Student: The target is the nucleotide exchange factor GrpE from Nitrososphaeria: MTYEDLIHDSITFFENAQKRTMEKIEQTERESTKLQLNKELEAFEHLKGYWNQEKLRLELNKKYSSS

The starting design is a 94-residue minibinder: DDDVLSSKILKILKKIIKLLKQRSKLRKKSGKKDAEKIVKKIMKLIKELFKEIDELEDEEDDDDDESKDVKDLKSYVKKLKKVFSKEAKKLLKQ

In silico complex, binder last:
């Protein structure tokens, strides 16, 4: 398993976590629970953001190393 | 209503990402020993994640949605372990 594979799988993992959190938000009636779930969405987006930056970094490195 | 990931697991994942950000800043400017320390801390946090997963597996019901959350987490943490244990070995050889 390469580091590039981990980047892709990390993005997928946090995207799936966000999707499930959004489904729970639609299923809940309690506003305090919705607020907490929205905070989780923001946390997942932040964590995913790190791996998106790593993906960009590796794509740029491939452009330089292909010569 | 259950969280998708437990609060404790989310905190551990945040600590791992914080350490990875620190490692990224250090990889050209600091010695091998600082990078090794960060990777060791990440590996310790990965062990804590497996402990939390074991506790969740003990509480698991037949509900497919909750079971899938734990299975996805376990699969992801195994991938973290595989990559960073390899990096730790590489740093020891340098």
């Amino acid at each position: 398993m390469t580091y590039e594979d981990l980047i892709h799988d990390s993005i997928t993992f946090f995207e799936n976590a966000q999707k499930r959190t959004m489904e729970k938000i639609e299923q809940t009636e309690r506003e305090s629970t919705k607020l907490q779930l929205n905070k989780e969405l923001e946390a997942f987006e932040h964590l995913k953001g790190y791996w998106n930056q790593e993906k960009l970094r590796l794509e740029l490195n491939k452009k330089y190393s292909s010569s | 209503d259950d969280d998708v990931l437990s609060s404790k697991i989310l905190k551990i994942l945040k600590k791992i990402i914080k350490l990875l950000k620190q490692r990224s800043k250090l990889r050209k400017k600091s010695g091998k020993k600082d990078a090794e320390k960060i990777v060791k801390k990440i590996m310790k946090l990965i062990k804590e994640l497996f402990k939390e997963i074991d506790e969740l597996e003990d509480e698991e019901d037949d509900d497919d949605d909750e079971s899938k959350d734990v299975k996805d987490l376990k699969s992801y943490v195994k991938k973290l372990k595989k990559v960073f244990s390899k990096e730790a070995k590489k740093l020891l050889k340098q």

How does it sit?

Tutor: Its opening loop lies by the target's Arg20, Lys24, Glu40 and Phe44. Helix 1 runs from the target's Ala43 to Trp51, and helix 3 from the target's Met1 to Arg20. All structures and outcomes here are computed, and none is confirmed by experiment.

Student: The binder's Lys79 in helix 3 touches the target's Met1 and forms a salt bridge with its Asp9. Does K79W leave affinity intact?

Tutor: No, predicted affinity drops sharply, and no reliable complex emerges. Losing the charge pair or adding a bulky ring could be responsible.

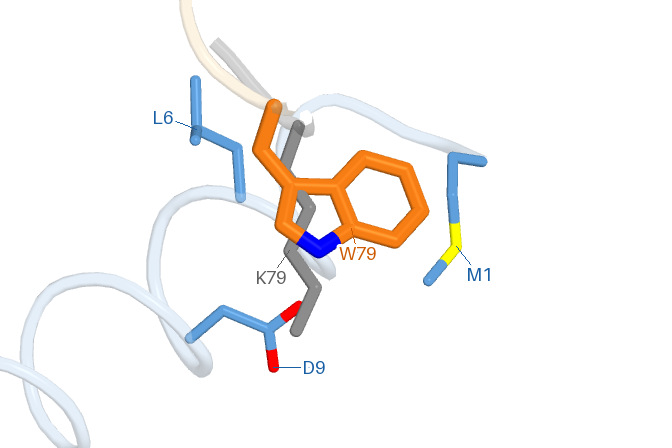
K79W near the target's Met1, Leu6 and Asp9, with the old side chain gray, the new one orange and the target blue. Throughout, dashed lines are the polar contacts of just the one model drawn; only those that persist from model to model count as bonds in the text.

Student: The binder's Leu10 contacts the target's Ala43 and Phe44, Ile17 its Leu47, Tyr50 and Trp51, and Leu73 its Phe13. Any benefit from L10Q/I17K/L73A?

Tutor: None. It's a large predicted liability, with no trustworthy placement. Making two hydrophobic contacts polar and shrinking another probably removes too much packing.

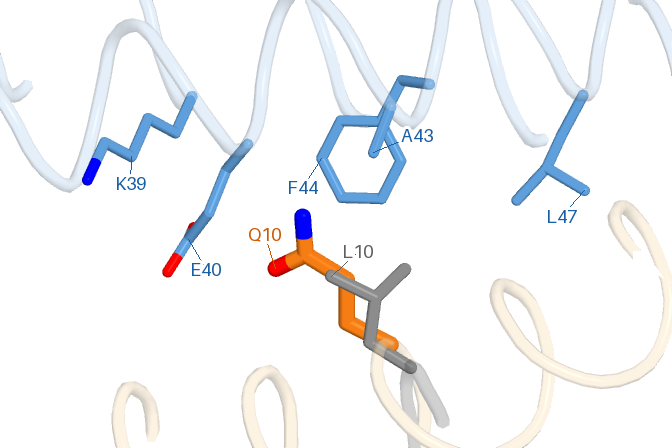
L10Q near the target's Ala43, Phe44 and Leu47.

Student: In helix 1, Lys21 hydrogen-bonds to the target's His46 and leans on its Tyr50. Is K21I better, worse or the same?

Tutor: About the same, as predicted. Isoleucine keeps the Tyr50 contact, so the hydrogen bond seems dispensable.

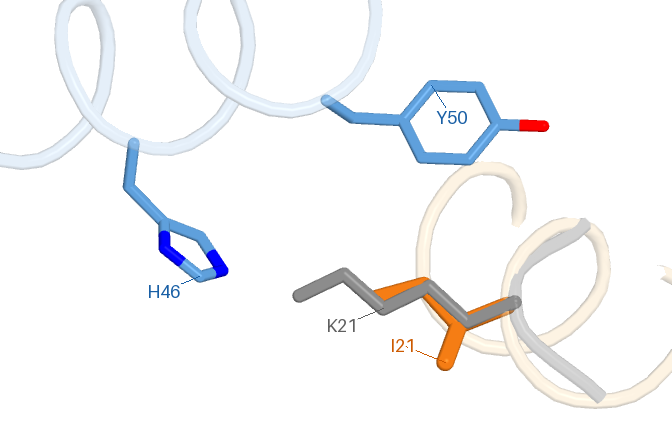
K21I beside the target's His46 and Tyr50.

Student: Besides Lys21, helix 3's Asp72 and Leu80 touch the target, at Phe13 and Leu6 respectively. Does affinity survive K21E/D72T/L80F?

Tutor: No, modelled affinity drops. Glu21 loses the hydrogen bond, Thr72 still meets Phe13, and Phe80 adds the target's Trp51. The binder's Tyr76, Lys79 and Phe84 lose contacts, perhaps displaced by the larger ring, though no edit is isolated.

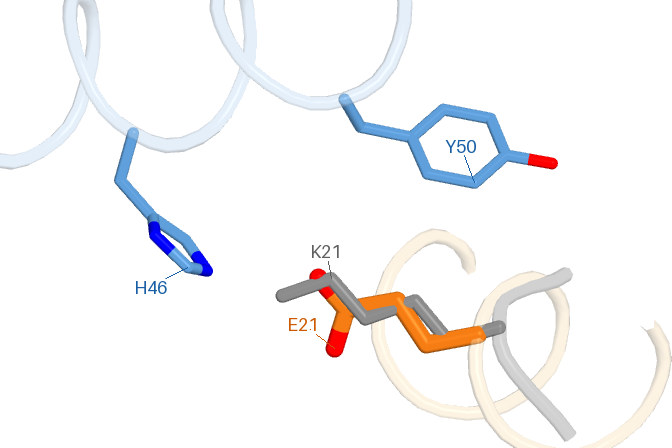
K21E beside the target's His46 and Tyr50.

Student: Any gain from D72F, at that contact with the target's Phe13?

Tutor: No predicted benefit, no harm. The ring also reaches the target's Asn16, but contacts with its Phe14 disappear elsewhere, possibly offsetting that.

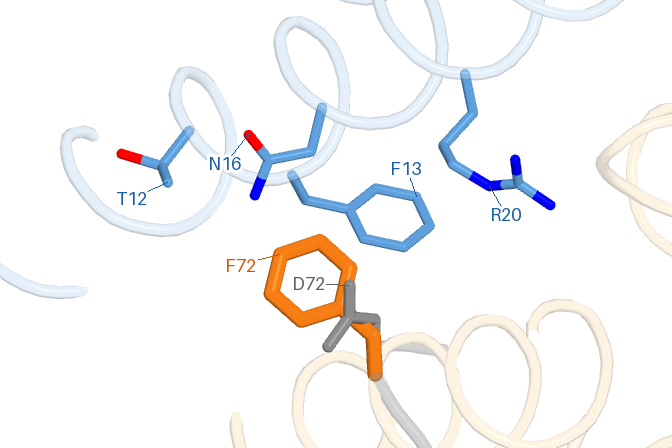
D72F near the target's Thr12, Phe13, Asn16 and Arg20.

Student: In the loop, Asp1 grazes the target's Thr33 and Asp3 sits against its like-charged Glu40. Ile17 meets its Leu47, Tyr50 and Trp51. How does D1Q/D3E/I17F compare?

Tutor: About the same in the prediction. Gln1 makes no lasting contact, Glu3 hydrogen-bonds to the target's Gln36, and Phe17 loses Trp51. Gains and losses may cancel.

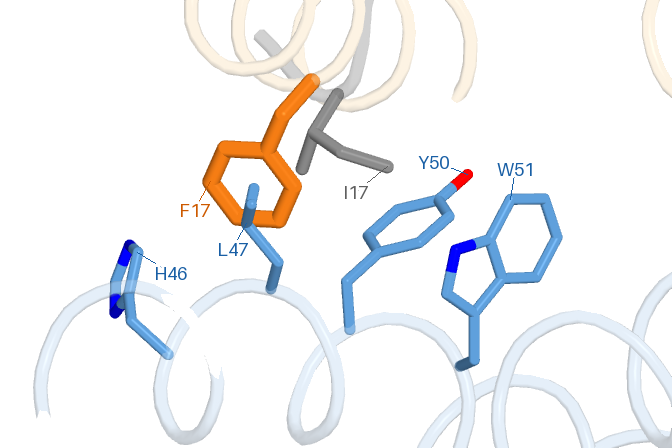
I17F among the target's His46, Leu47, Tyr50 and Trp51.

Student: Helix 3's Tyr76 hydrogen-bonds to the target's Ser10 and rests on its Phe13 and Phe14. Is affinity preserved with Y76I?

Tutor: No, predicted affinity falls steeply. Isoleucine touches the target's Asp9 and Phe13 but loses Ser10 and Phe14. Tyrosine's broad ring and hydroxyl probably suit this partly aromatic, partly polar patch.

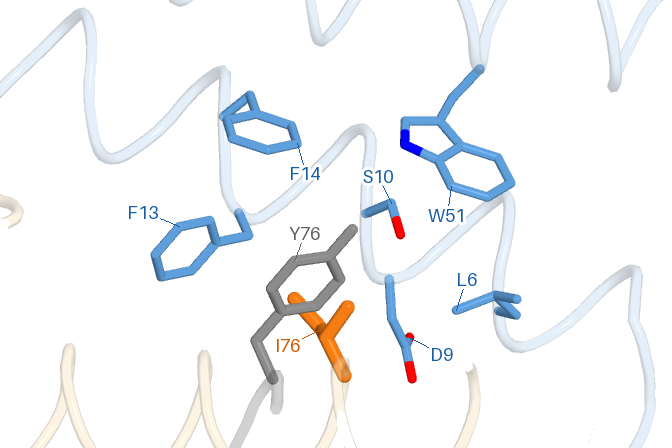
Y76I near the target's Ser10, Phe13 and Phe14.

Student: Any benefit from D3K, where the binder's aspartate faces the target's Glu40?

Tutor: Yes, a predicted benefit, and this becomes the best design so far. Lys3 lies against the target's Gln36 and Glu40, with a backbone hydrogen bond to its Lys24. The binder's Leu5 gains a backbone bond to Glu40, and Val4 reaches the target's Phe44. Relieving charge repulsion likely lets the loop settle.

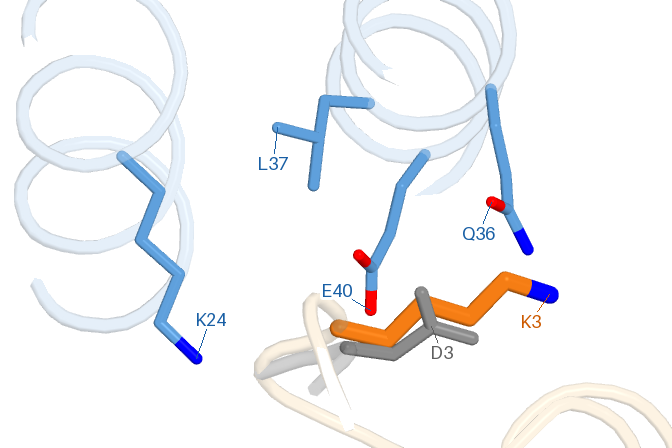
D3K among the target's Lys24, Gln36, Leu37 and Glu40.

Student: The binder's Lys14 skims the target's Ala43 and Leu47, Lys32 in helix 2 has no stable contact, and Asp72 now meets the target's Phe13 and pairs with its Arg20. Is adding K14F/K32Y/D72N better, worse or the same?

Tutor: Better by prediction, so it carries forward with D3K as the best design so far. The binder's Phe14 nestles against the target's Ala43, His46 and Leu47. Tyr32 stays off the interface, and Asn72 loses the salt bridge. The added hydrophobic packing is a plausible cause, but the edits aren't separated.

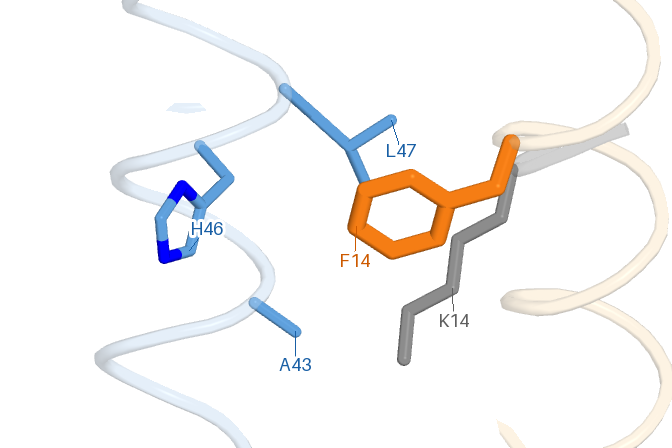
K14F against the target's Ala43, His46 and Leu47.

Student: Here Lys21 touches only the target's Tyr50. Does K21I leave affinity intact in this design?

Tutor: Yes, predicted affinity holds. Either side chain can apparently offer carbon atoms to that ring.

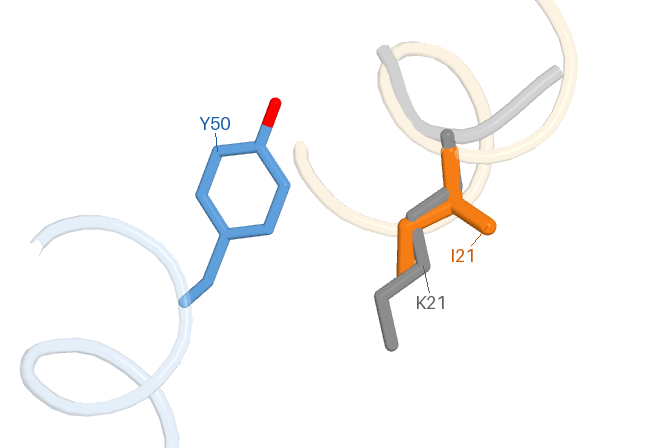
K21I beside the target's Tyr50.

Student: Ile17 now contacts the target's Leu47 and Tyr50. Does I17T help?

Tutor: No computed benefit or harm. Threonine keeps only Tyr50, perhaps tolerated because the binder's Leu13 and Phe14 also cover Leu47.

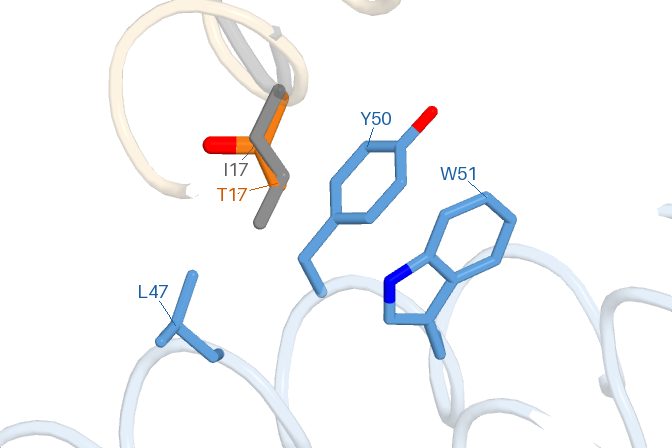
I17T near the target's Leu47, Tyr50 and Trp51.

Student: Val4 meets the target's Arg20, Thr21, Lys24 and Phe44, with a backbone bond to its Glu40. The binder's Leu20 rests on the target's Tyr50 and Trp51, and Asn72 brushes its Phe13. Where does V4S/L20P/N72L stand?

Tutor: Far worse, as modelled. All three new residues make only glancing contact, and the loop's backbone bonds to Lys24 vanish. Serine probably loosens the loop, and proline may distort helix 1.

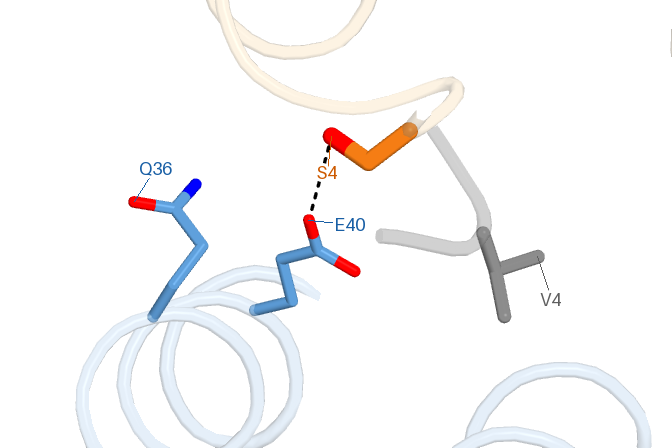
V4S near the target's Gln36 and Glu40, with the old binder laid onto the new pose.

Student: Phe84 in helix 3 touches the target's Leu6. Does affinity hold with F84M?

Tutor: Yes, it's predicted to hold. Methionine keeps no consistent contact, while the binder's Lys86 gains a hydrogen bond to the target's Met1 backbone. The ring seems expendable.

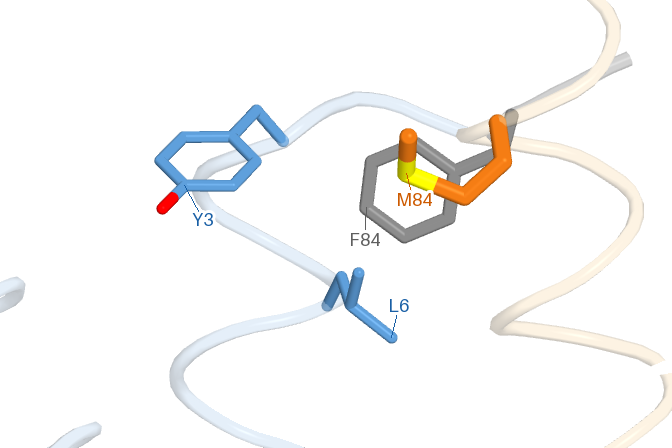
F84M near the target's Tyr3 and Leu6.

Student: The binder's Leu13 meets the target's Phe14 and Leu47, the binder's Phe14 covers Ala43, His46 and Leu47, and Leu80 contacts Leu6. Any benefit from L13M/F14H/L80I?

Tutor: None. It's a predicted liability. Met13 keeps both partners, but His14 loses Ala43 and Ile80 hardly reaches Leu6. Thinner packing at either site could explain it.

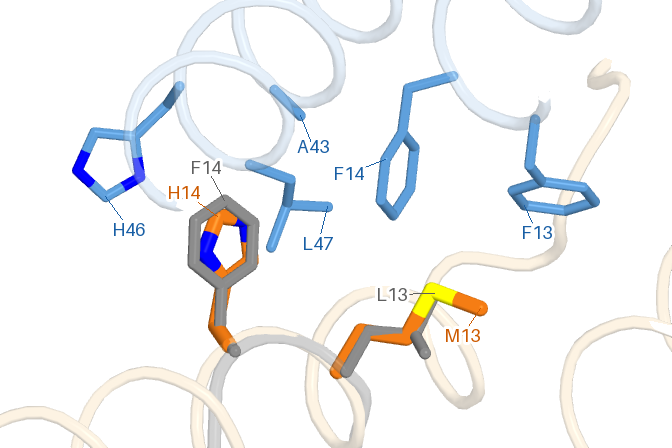
F14H and L13M near the target's Phe13, Phe14, Ala43, His46 and Leu47.

Student: Helix 3's Glu66 forms salt bridges with the target's Arg20 and Lys24. Is E66D better, worse or the same?

Tutor: The same, by prediction. Both bridges persist, suggesting that those flexible partners accommodate a shorter acid.

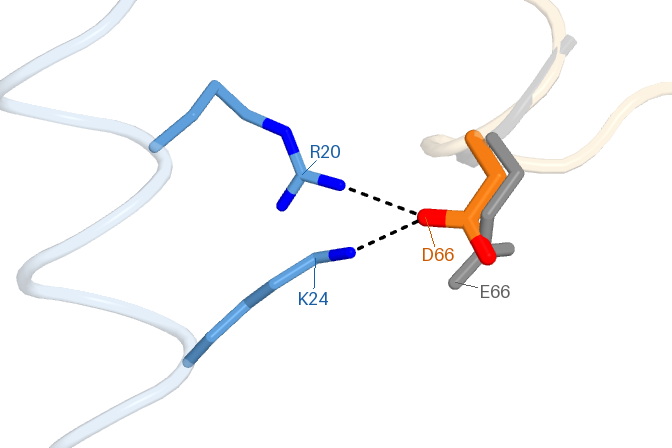
E66D beside the target's Arg20 and Lys24.

Student: Asp2 touches the target's Thr33 and Leu5 its Phe13 and Phe44, with backbone bonds to its Lys24 and Glu40 respectively. Phe84 meets its Leu6. Does D2L/L5D/F84N leave affinity intact?

Tutor: No, predicted affinity plunges, with no dependable binding arrangement. L5D is a suspect, putting a charge against aromatic rings and near Glu40, though it isn't tried alone.

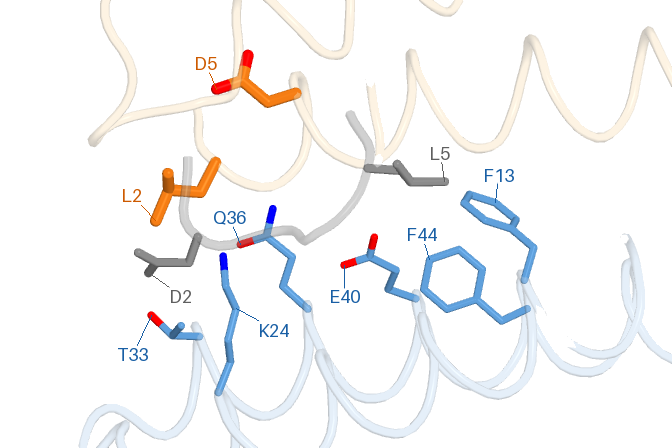
D2L and L5D near the target's Phe13, Lys24, Glu40 and Phe44, with the mutant laid onto the earlier design's pose.

Student: Ser7 in helix 1 has no persistent target contact. Any gain from S7N?

Tutor: Neither gain nor harm is predicted. Asparagine also stays clear of the target, which probably explains it.

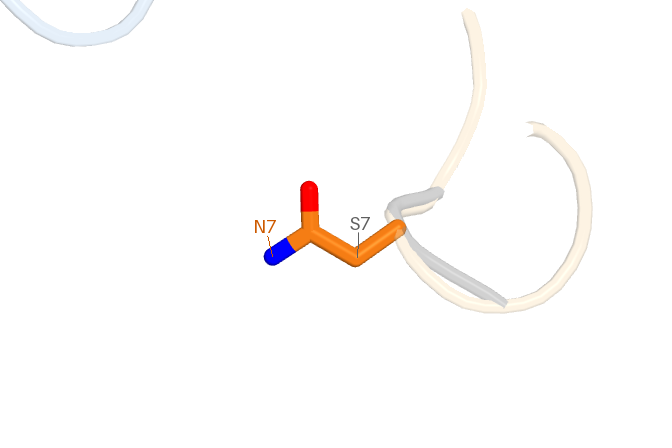
S7N, with no target residue close enough to be drawn.

Student: Asp1 now grazes the target's Gln36. How does D1E compare?

Tutor: About the same in the prediction. Glutamate just brushes the target's Lys24, so this tip seems to contribute little.

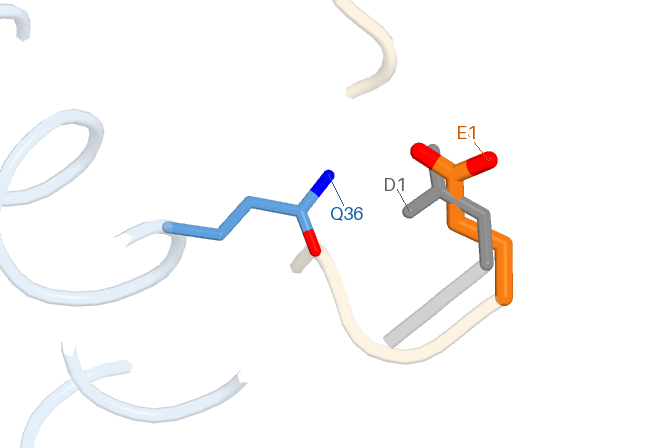
D1E near the target's Gln36.

Student: The binder's Phe14 covers the target's Ala43, His46 and Leu47, Glu66 pairs with its Arg20 and Lys24, and Phe84 touches its Leu6. Is affinity intact with F14V/E66D/F84E?

Tutor: No, modelled affinity drops. Val14 keeps only Leu47, Glu84 loses Leu6, and the loop sheds backbone bonds. Asp66 keeps its bridges and is neutral alone, so suspicion falls on the other edits.

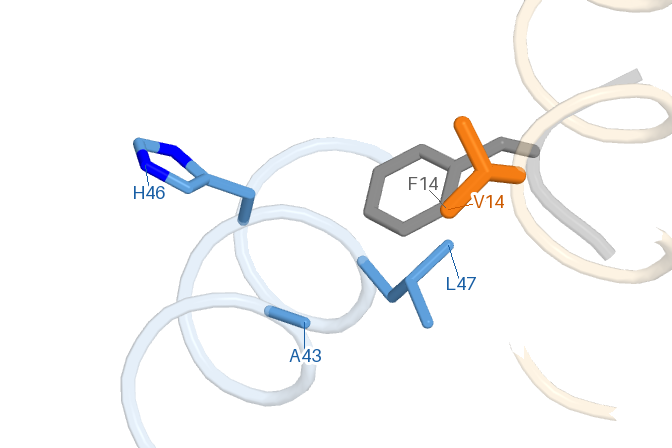
F14V near the target's Ala43, His46 and Leu47.

Student: Which design is best overall?

Tutor: The D3K/K14F/K32Y/D72N mutant, predicted to bind far better than the start, with a confidently modelled interface: DDKVLSSKILKILFKIIKLLKQRSKLRKKSGYKDAEKIVKKIMKLIKELFKEIDELEDEEDDDDDESKDVKNLKSYVKKLKKVFSKEAKKLLKQ

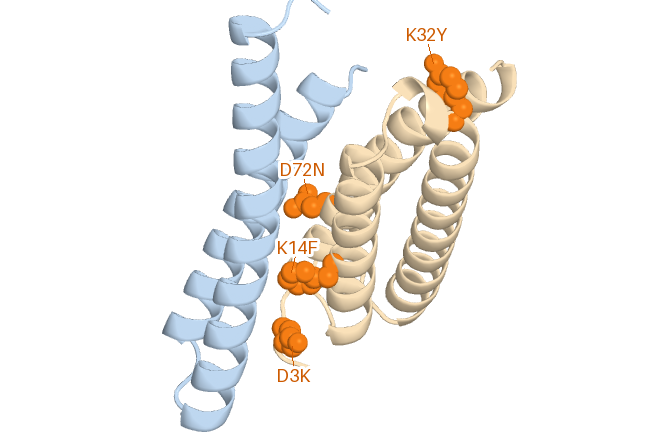
The final complex, with the target pale blue, the binder pale orange and the changed side chains as orange spheres.

Student: So what does this target want from a binder?

Tutor: The predictions favor lysine at binder position 3, beside the target's Glu40, and tyrosine at 76, over its Ser10, Phe13 and Phe14. They prefer lysine to tryptophan at 79, by the target's Asp9, and accept either acid at 66, facing its Arg20 and Lys24.

Combined edits suggest, less certainly, keeping hydrophobic residues at binder positions 4, 5, 10, 20, 73 and 80, and phenylalanine at 14 against the target's Ala43, His46 and Leu47. Positions 1, 7, 17, 21, 72 and 84 tolerate some substitutions. The predictions argue against aspartate beside Glu40, polar or charged residues on the central hydrophobic contacts, and probably proline within helix 1.